Q: What are the target and the starting binder?

A: The target is the small subunit of bacterial exodeoxyribonuclease 7: MTKKPQRYIDAINEIEQIITEIENNELDVDDLTEKIRRASELLKFCKTKLRATEEEIQKIISDFEEDS

The starting binder is an antibody Fv: VH: EVQLVESGAEVKKPGASVKVSCKASGYTFTDYIMHWVRQAPGQRLEWMGWIIPFIGLKKYSQKFQDRVTITRDTSASTAYMELSSLRSEDTAIYYCARGGPLDDSDPPSFFFNYADYWGQGTLVTVSS VL: QSALTQPASVSGSPGQSITISCTGTSSDFRYGGYVSWFQQHPGKAPKLMLYDVSKRPSGVSSRFSGSKSGNTASLTISGLQAEDEADYYCSSNPKILTFVFGGGTKLTVL

This is the structural model for those sequences.
């Protein structure tokens, strides 16, 4: 299951679900590694999503200050 | 380069709360887990919990989960630990410690007992 | 059950090797390769010396080595020096998202 999320909140919810699964189950090393890698992918998606949004906001702020 | 600077010592009465801050510098705060660990005088280290600062997700030790709240302010690169309903046995030095990187690929260490940089510790004294 | 057992103290002379043990249950070492060791000098914060049983962080001397056999992890310090005198703590993950520390071992260099 390597479906990429479309929304930040969906990625957050999946990360929380993965941590819950890890906490509630005795996973072997391969299953644990797979879940940890998925959580890492989701965190990377979240970071990329927020960085793009911050850059767009900063561009808008810069354009407004130059026009002032 | 990497530094974790904690807030100053505190003296509290039983039943009060304390909030300790931990300001990170020299690295990207949101790329690493932050742990909180305490040590009472002459006692072993006790893990209290961790936070993933980027998303605010946290996990508490079962011992402390009813009384501890871990938060952060990403714009200030600062983590916080608040312990409520203080008792005399909560007298301890409270440390923040940087955990593993969130995108370490082999295997990711952010779920494990890796803690490479530590704050200087905050002494909290609880006395009547 | 949730605390790792270490000897209360060990001692050695400069230049010798010493080993500090860390013993737990199979539950304490459920994830086998996730053992860390911390050094703590009086009044100072802990310092990570080893992780994943035997890996050294950058800047830690190769005099520090680690191993694990069954439910006992070991820290070995070779070429003992006066500055090695400190408290040493092991830690493990009985659950992957939580960890515990050993009771600590005071190393004295005579």
């Amino acid at each position: 299951m390597t479906k990429k999320p479309q929304r930040y909140i969906d990625a957050i919810n999946e990360i929380e679900q993965i941590i819950t699964e890890i906490e509630n189950n005795e996973l072997d090393v391969d299953d644990l590694t797979e879940k940890i890698r998925r959580a890492s992918e989701l965190l990377k998606f979240c970071k990329t999503k927020l960085r793009a949004t911050e850059e767009e906001i900063q561009k808008i702020i810069s354009d407004f200050e130059e026009d002032s | 380069e990497v530094q974790l600077v904690e807030s100053g010592a505190e003296v509290k009465k039983p039943g009060a709360s304390v909030k300790v801050s931990c300001k990170a510098s020299g690295y990207t705060f949101t790329d690493y887990i932050m742990h909180w660990v305490r040590q009472a005088p002459g006692q072993r280290l006790e893990w209290m919990g961790w936070i993933i600062p980027f998303i605010g997700l946290k996990k508490y030790s079962q011992k402390f989960q009813d009384r501890v709240t871990i938060t952060r302010d990403t714009s200030a690169s600062t983590a916080y630990m608040e312990l409520s309903s203080l008792r005399s046995e909560d007298t301890a030095i409270y440390y923040c410690a940087r955990g593993g990187p969130l995108d370490d690929s082999d295997p990711p260490s952010f779920f494990f007992n890796y803690a490479d940089y530590w704050g200087q510790g905050t002494l909290v004294t609880v006395s009547s | 059950q949730s605390a790792l057992t270490q000897p209360a103290s060990v001692s050695g002379s400069p230049g010798q090797s010493i080993t500090i043990s860390c013993t737990g249950t199979s539950s304490d070492f459920r994830y086998g390769g996730y053992v860390s060791w911390f050094q703590q000098h009086p009044g100072k914060a802990p310092k990570l010396m080893l992780y994943d049983v035997s890996k050294r962080p950058s800047g830690v001397s190769s005099r520090f080595s680690g191993s694990k056999s069954g439910n006992t992890a070991s820290l070995t310090i070779s070429g003992l020096q006066a500055e090695d005198e400190a408290d040493y703590y092991c830690s493990s993950n009985p659950k992957i998202l939580t960890f515990v520390f050993g009771g600590g071992t005071k190393l004295t260099v005579l």

Q: Where is the site?

A: It is mostly helical, running along target Y8 to E23, through a loop at N25 to L27, and on from V29 to L50. Every structure and binding outcome here comes from computation, and none from measurement. Numbering is sequential along each chain, with no antibody scheme. The starting design is the first running best, and it has no reliable placement on the target.

Q: What happens with heavy F54Y and light I96L?

A: The pair is predicted to diminish binding. It adds a hydroxyl in CDR-H2 and shifts a branch in CDR-L3. With no reliable pose before or after, contacts cannot explain the loss, and the start remains the running best.

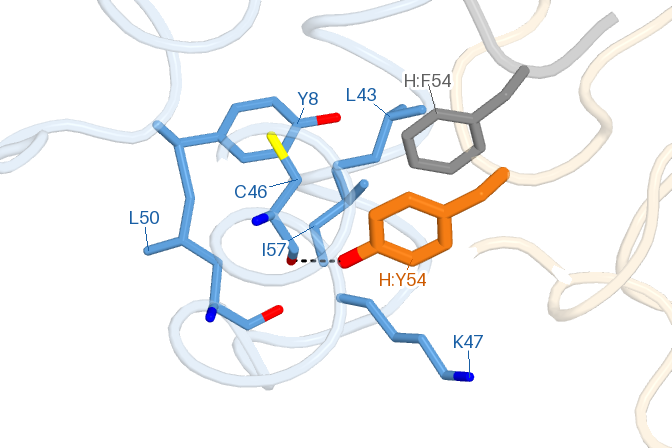
Heavy F54Y near target L43, C46, K47 and L50, with the old side chain gray, the new one orange and target residues blue. In every panel, a dashed line is a polar contact in that particular model; the text follows the consensus of the predictions, so the two can differ.

Q: How about heavy K59R with light I96N?

A: Predicted binding is essentially unchanged. The CDR-H2 replacement keeps a positive charge, while the CDR-L3 one turns a hydrophobic side chain polar. The placement stays uncertain, and neither is kept.

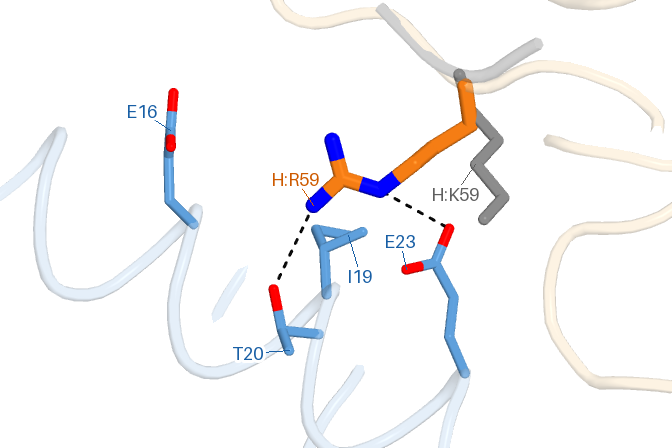
Heavy K59R with target E16, I19, T20 and E23.

Q: And heavy D31E, heavy F110L and light I96V together?

A: They are expected neither to help nor to hurt. An acid in CDR-H1 lengthens, and hydrophobic side chains in CDR-H3 and CDR-L3 shrink. These conservative replacements leave the pose unresolved and are dropped.

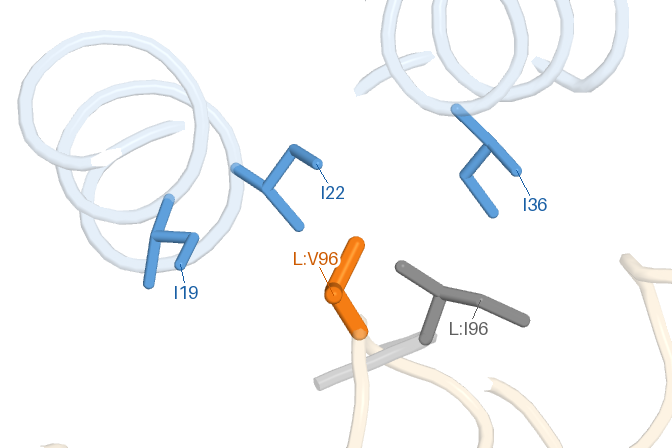
Light I96V with target I19, I22 and I36, the old binder overlaid on the new pose.

Q: What does heavy P108Y do?

A: It brings a predicted gain and becomes the running best. A defined pose now appears, in which this CDR-H3 tyrosine lies against target T33 and I36 and hydrogen-bonds to T33. A ring bearing a hydroxyl suits neighboring polar and hydrophobic residues, so it plausibly anchors the loop. Removing proline may also free the backbone.

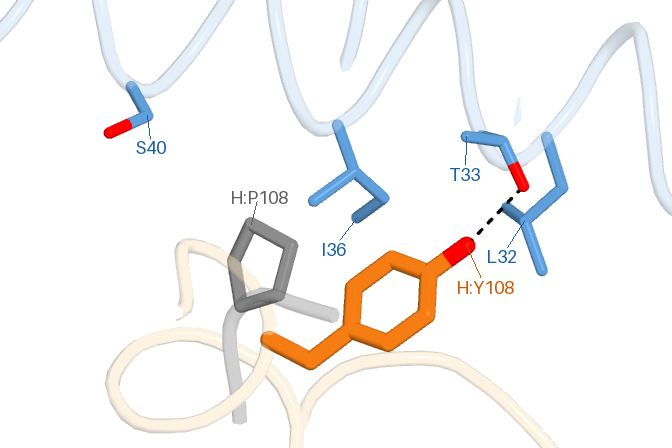
Heavy P108Y with target L32, T33, I36 and S40.

Q: What follows from heavy I52M, heavy Y108S and light I96R?

A: A large predicted loss, so the variant is discarded. In the running best, heavy I52 in CDR-H2 grazes target I19 and L43, heavy Y108 holds T33 and I36, and light I96 rests on I22. The variant has no dependable pose. Losing the ring and putting a charge beside I22 are both plausible causes, but their effects cannot be separated.

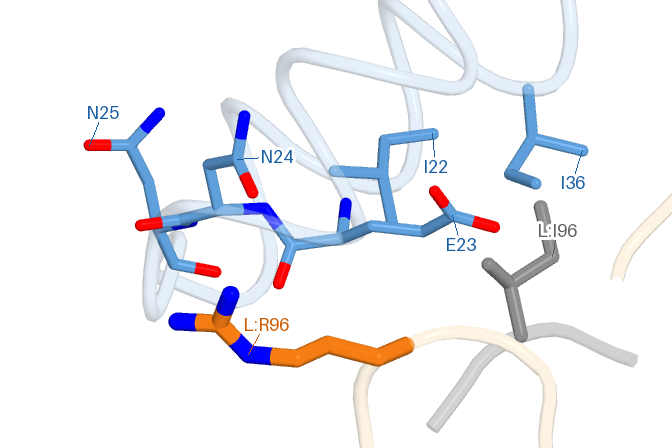
Light I96R near target I22, E23, N24 and N25, the variant overlaid on the earlier pose.

Q: What about heavy I55F with heavy F112Y?

A: These are predicted to destabilize the complex severely, and neither stays. Heavy I55 in CDR-H2 sits against target I12 and I15, and heavy F112 in CDR-H3 just reaches L32. After the replacements, the pose is uncertain. A bulkier ring at 55 or a hydroxyl at 112 may fit poorly on these aliphatic surfaces.

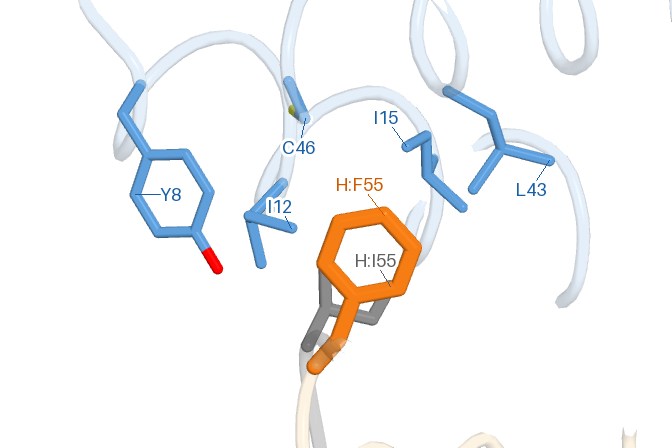
Heavy I55F with target Y8, I12, I15, L43 and C46.

Q: How does heavy D31R fare?

A: It is expected to hurt and is set aside. Heavy D31 forms a salt bridge with target K47, whereas the arginine variant has no settled pose. Reversing the charge probably turns attraction into repulsion.

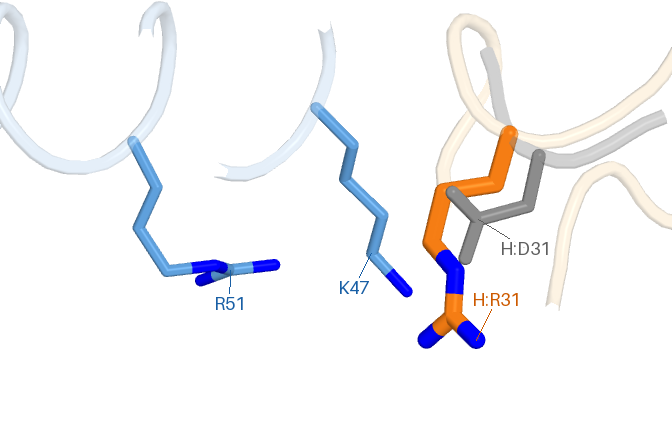
Heavy D31R with target K47 and R51.

Q: And heavy D31Y, heavy L102H and heavy Y108I?

A: The combination is predicted to diminish binding sharply and is not adopted. It removes the acid paired with target K47, puts a more polar ring where the CDR-H3 leucine meets L43, and takes away the hydroxyl available to T33. No reliable pose remains, and any of these could contribute.

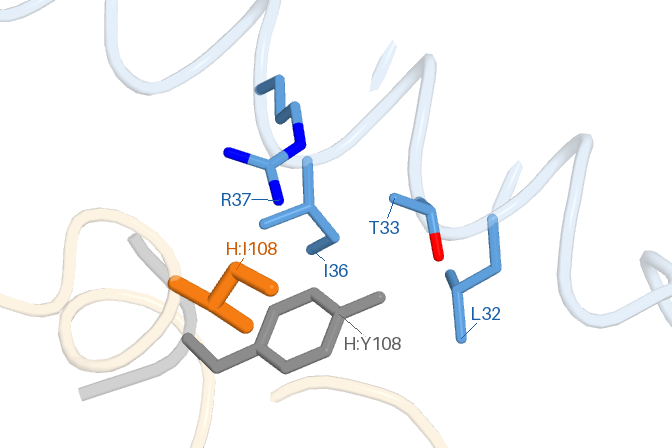
Heavy Y108I with target L32, T33, I36 and R37, the variant overlaid on the earlier pose.

Q: What is the result of heavy F111Y?

A: The predicted loss is large, and phenylalanine stays. This CDR-H3 ring nestles against target I36, A39, S40 and L43, but with tyrosine the binder has no clear placement. The added hydroxyl may point into a mostly hydrophobic patch where it finds no partner.

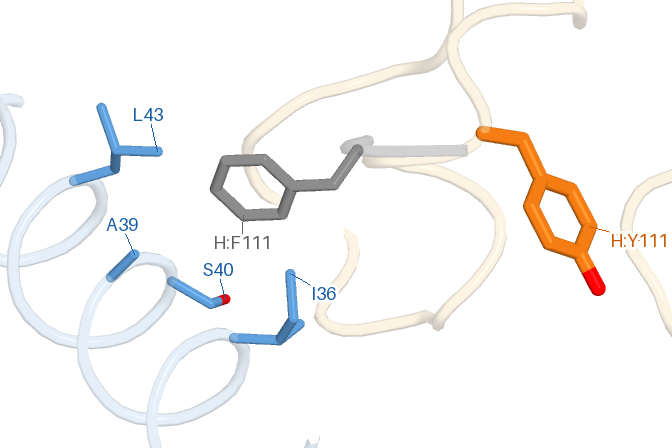
Heavy F111Y with target I36, A39, S40 and L43, the variant overlaid on the earlier pose.

Q: What is the result of heavy F111W?

A: It is predicted to stabilize the complex and becomes the running best. Tryptophan keeps the contacts with target I36, A39 and L43, extends to I19, and hydrogen-bonds to S40. Heavy L102 also gains contact with S40, and heavy F112 with I36. Since tyrosine fares so differently, the patch seems to accept a larger ring provided its polar group is suitably placed.

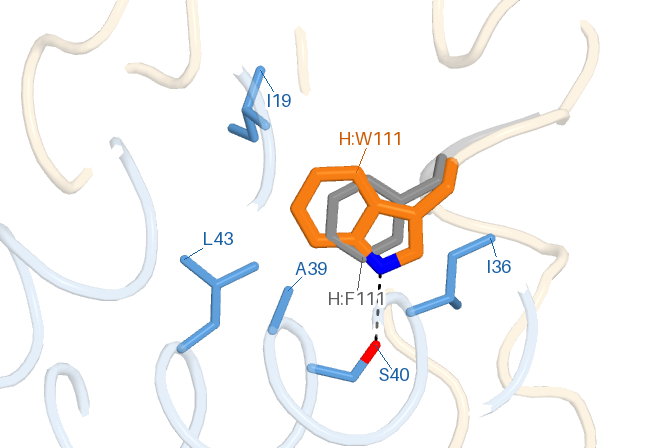
Heavy F111W with target I19, I36, A39, S40 and L43.

Q: What does heavy I55K do?

A: It is expected to hurt badly and is dropped. The isoleucine lies on target I12 and I15, while the lysine variant cannot be placed with confidence. Burying a charge against those hydrocarbon side chains is probably costly.

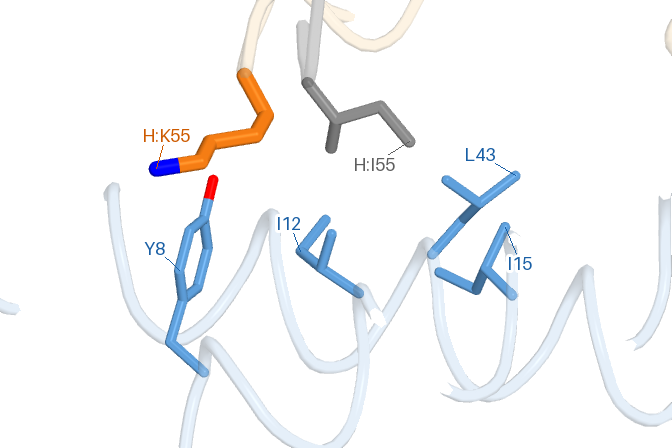
Heavy I55K with target Y8, I12, I15 and L43.

Q: How about heavy D103K?

A: It makes no real difference to predicted binding, so aspartate stays. Neither side chain at this CDR-H3 position has a lasting target contact. That likely explains why a charge reversal is tolerated here, unlike at heavy 31.

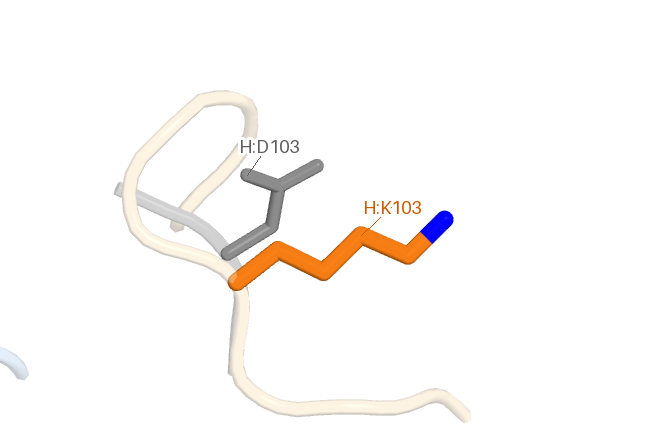
Heavy D103K, with no target residue close enough to draw.

Q: And light Y31K?

A: That is a predicted loss and is not kept. The CDR-L1 tyrosine rests against target L32, whereas lysine only brushes V29. Light I96 also loses its contact with target I19. A broad ring seems to cover this hydrophobic spot better than a flexible, charged chain.

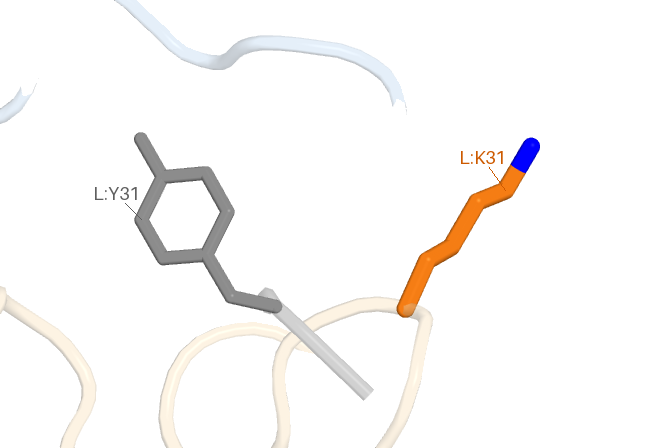
Light Y31K, the old binder overlaid on the new pose, with no target residue close enough to draw.

Q: What comes of heavy Y108S, heavy F110I and heavy W111F?

A: Together they are predicted to destabilize the complex greatly, so the running best holds. All shrink CDR-H3 side chains that meet the target: Y108 at T33 and I36, F110 at L43, and W111 from I19 across to L43. The pose becomes uncertain. Undoing the earlier gains at 108 and 111 could account for this, so it says little about F110I itself.

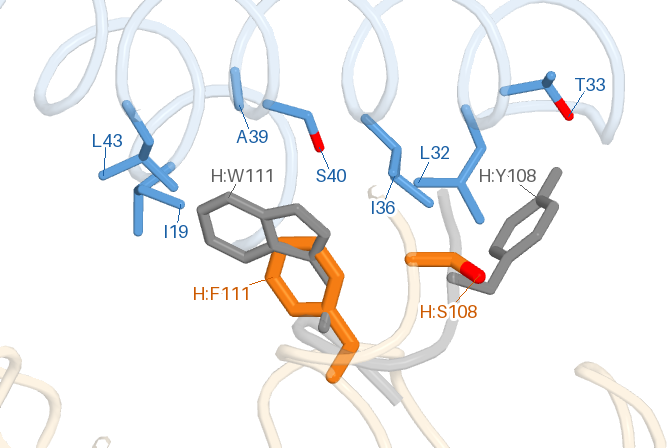
Heavy W111F and Y108S with target I19, T33, I36, A39, S40 and L43.

Q: What about light T98S?

A: The prediction barely moves, and threonine stays. This CDR-L3 position makes no consistent target contact with either residue, so removing a methyl group apparently matters little.

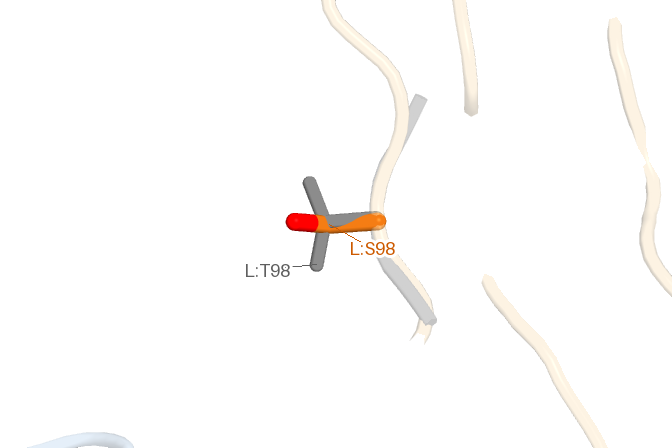
Light T98S, with no target residue close enough to draw.

Q: How do heavy T30D, heavy A115L and light N93Q fare?

A: They are predicted to boost binding, and all pass into the running best. They sit in CDR-H1, CDR-H3 and CDR-L3, respectively, and none touches the target steadily before or after. Contacts do not explain the gain. An effect on loop shape is possible, but no single replacement can be credited.

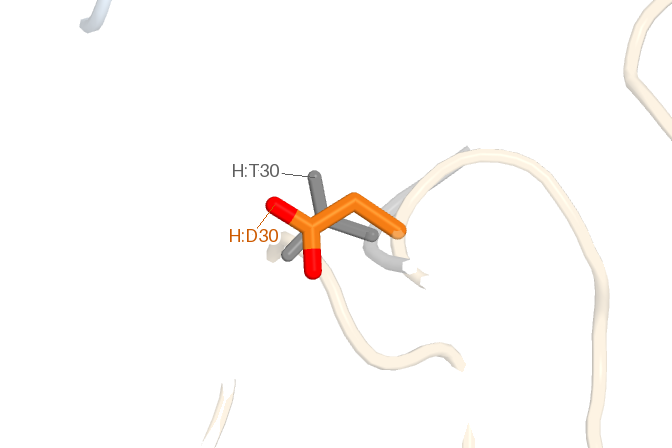
Heavy T30D, with no target residue close enough to draw.

Q: And heavy F110I with light R30G?

A: This pair is expected to help and becomes the running best. Heavy F110 presses on target L43, while isoleucine only skims S40 and L43. Light R30 in CDR-L1 grazes target E26, L27 and D28, and glycine gives up those contacts.

Elsewhere, heavy I52 settles against target L43, heavy I55 against Y8, and heavy P107 against I36, while heavy L102 leaves S40, L43 and K44. The smaller side chains may let the loops reseat, though either replacement could be responsible.

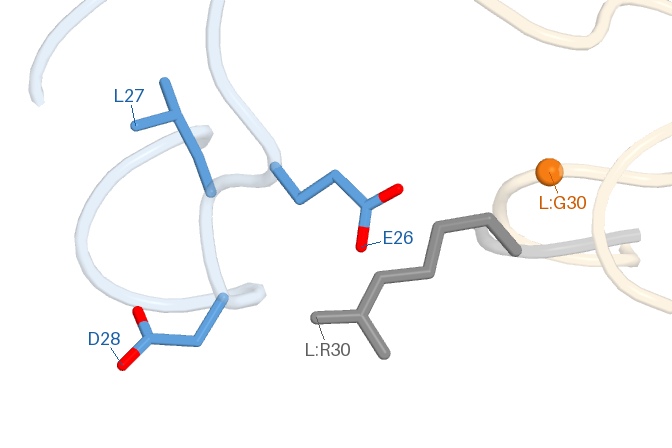
Light R30G with target E26, L27 and D28.

Q: What happens with light L97S and light F99Y?

A: They give a large predicted loss and are discarded. Neither original CDR-L3 residue contacts the target steadily, nor does the new tyrosine. Serine gains a hydrogen bond involving backbone with target E23, but heavy K59 loses its salt bridge to E23, and heavy F112 loses contact with L32. The original hydrophobic residues may support neighboring loops, and the new bond apparently does not compensate.

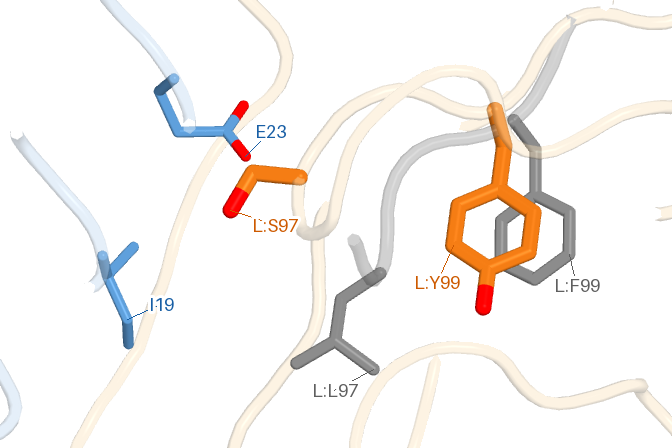
Light L97S and F99Y with target I19 and E23, the old binder overlaid on the new pose.

Q: Which design is best overall?

A: It carries heavy T30D, P108Y, F110I, F111W and A115L, with light R30G and N93Q. It is a large predicted gain over the start, with moderate confidence in the modelled interface.

Its sequence is: VH: EVQLVESGAEVKKPGASVKVSCKASGYTFDDYIMHWVRQAPGQRLEWMGWIIPFIGLKKYSQKFQDRVTITRDTSASTAYMELSSLRSEDTAIYYCARGGPLDDSDPYSIWFNYLDYWGQGTLVTVSS VL: QSALTQPASVSGSPGQSITISCTGTSSDFGYGGYVSWFQQHPGKAPKLMLYDVSKRPSGVSSRFSGSKSGNTASLTISGLQAEDEADYYCSSQPKILTFVFGGGTKLTVL

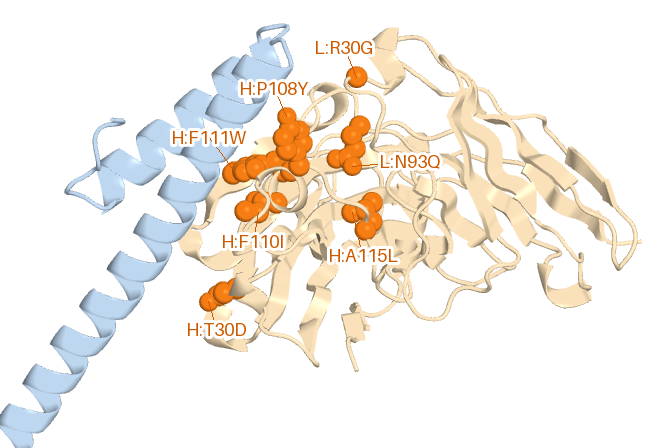
The whole final complex, with the target pale blue, the binder pale orange and side chains that differ from the start as orange spheres.

Q: What does this target want from a binder?

A: The predictions favor hydrophobic cover across its helices, with well-placed hydrogen bonds. The clearest support is in CDR-H3, for tyrosine at heavy 108, covering target L32, T33 and I36 and bonding to T33, and tryptophan at heavy 111, spanning I19, I36, A39 and L43 and bonding to S40. Heavy P107 and F112 add contacts beside them.

In CDR-H2, the model places heavy W50 on target I19, I52 on L43, F54 on the stretch from L43 to L50, L57 on E16, and I55 on Y8, I12 and C46. Light Y31 supplies a ring for target L32 and a hydrogen bond to the backbone of L27. Light I96 meets target I22, and light K95 bonds to the backbone of I22 and N25. Complementary charges flank this surface, with heavy D31 at target K47 and heavy K59 at target E23.

The predictions disfavor a positive charge at heavy 31, lysine at heavy 55 or light 31, and tyrosine at heavy 111. Less directly, because the replacements come in combinations, they argue against removing the ring at heavy 108 or making light 97 and 99 more polar together.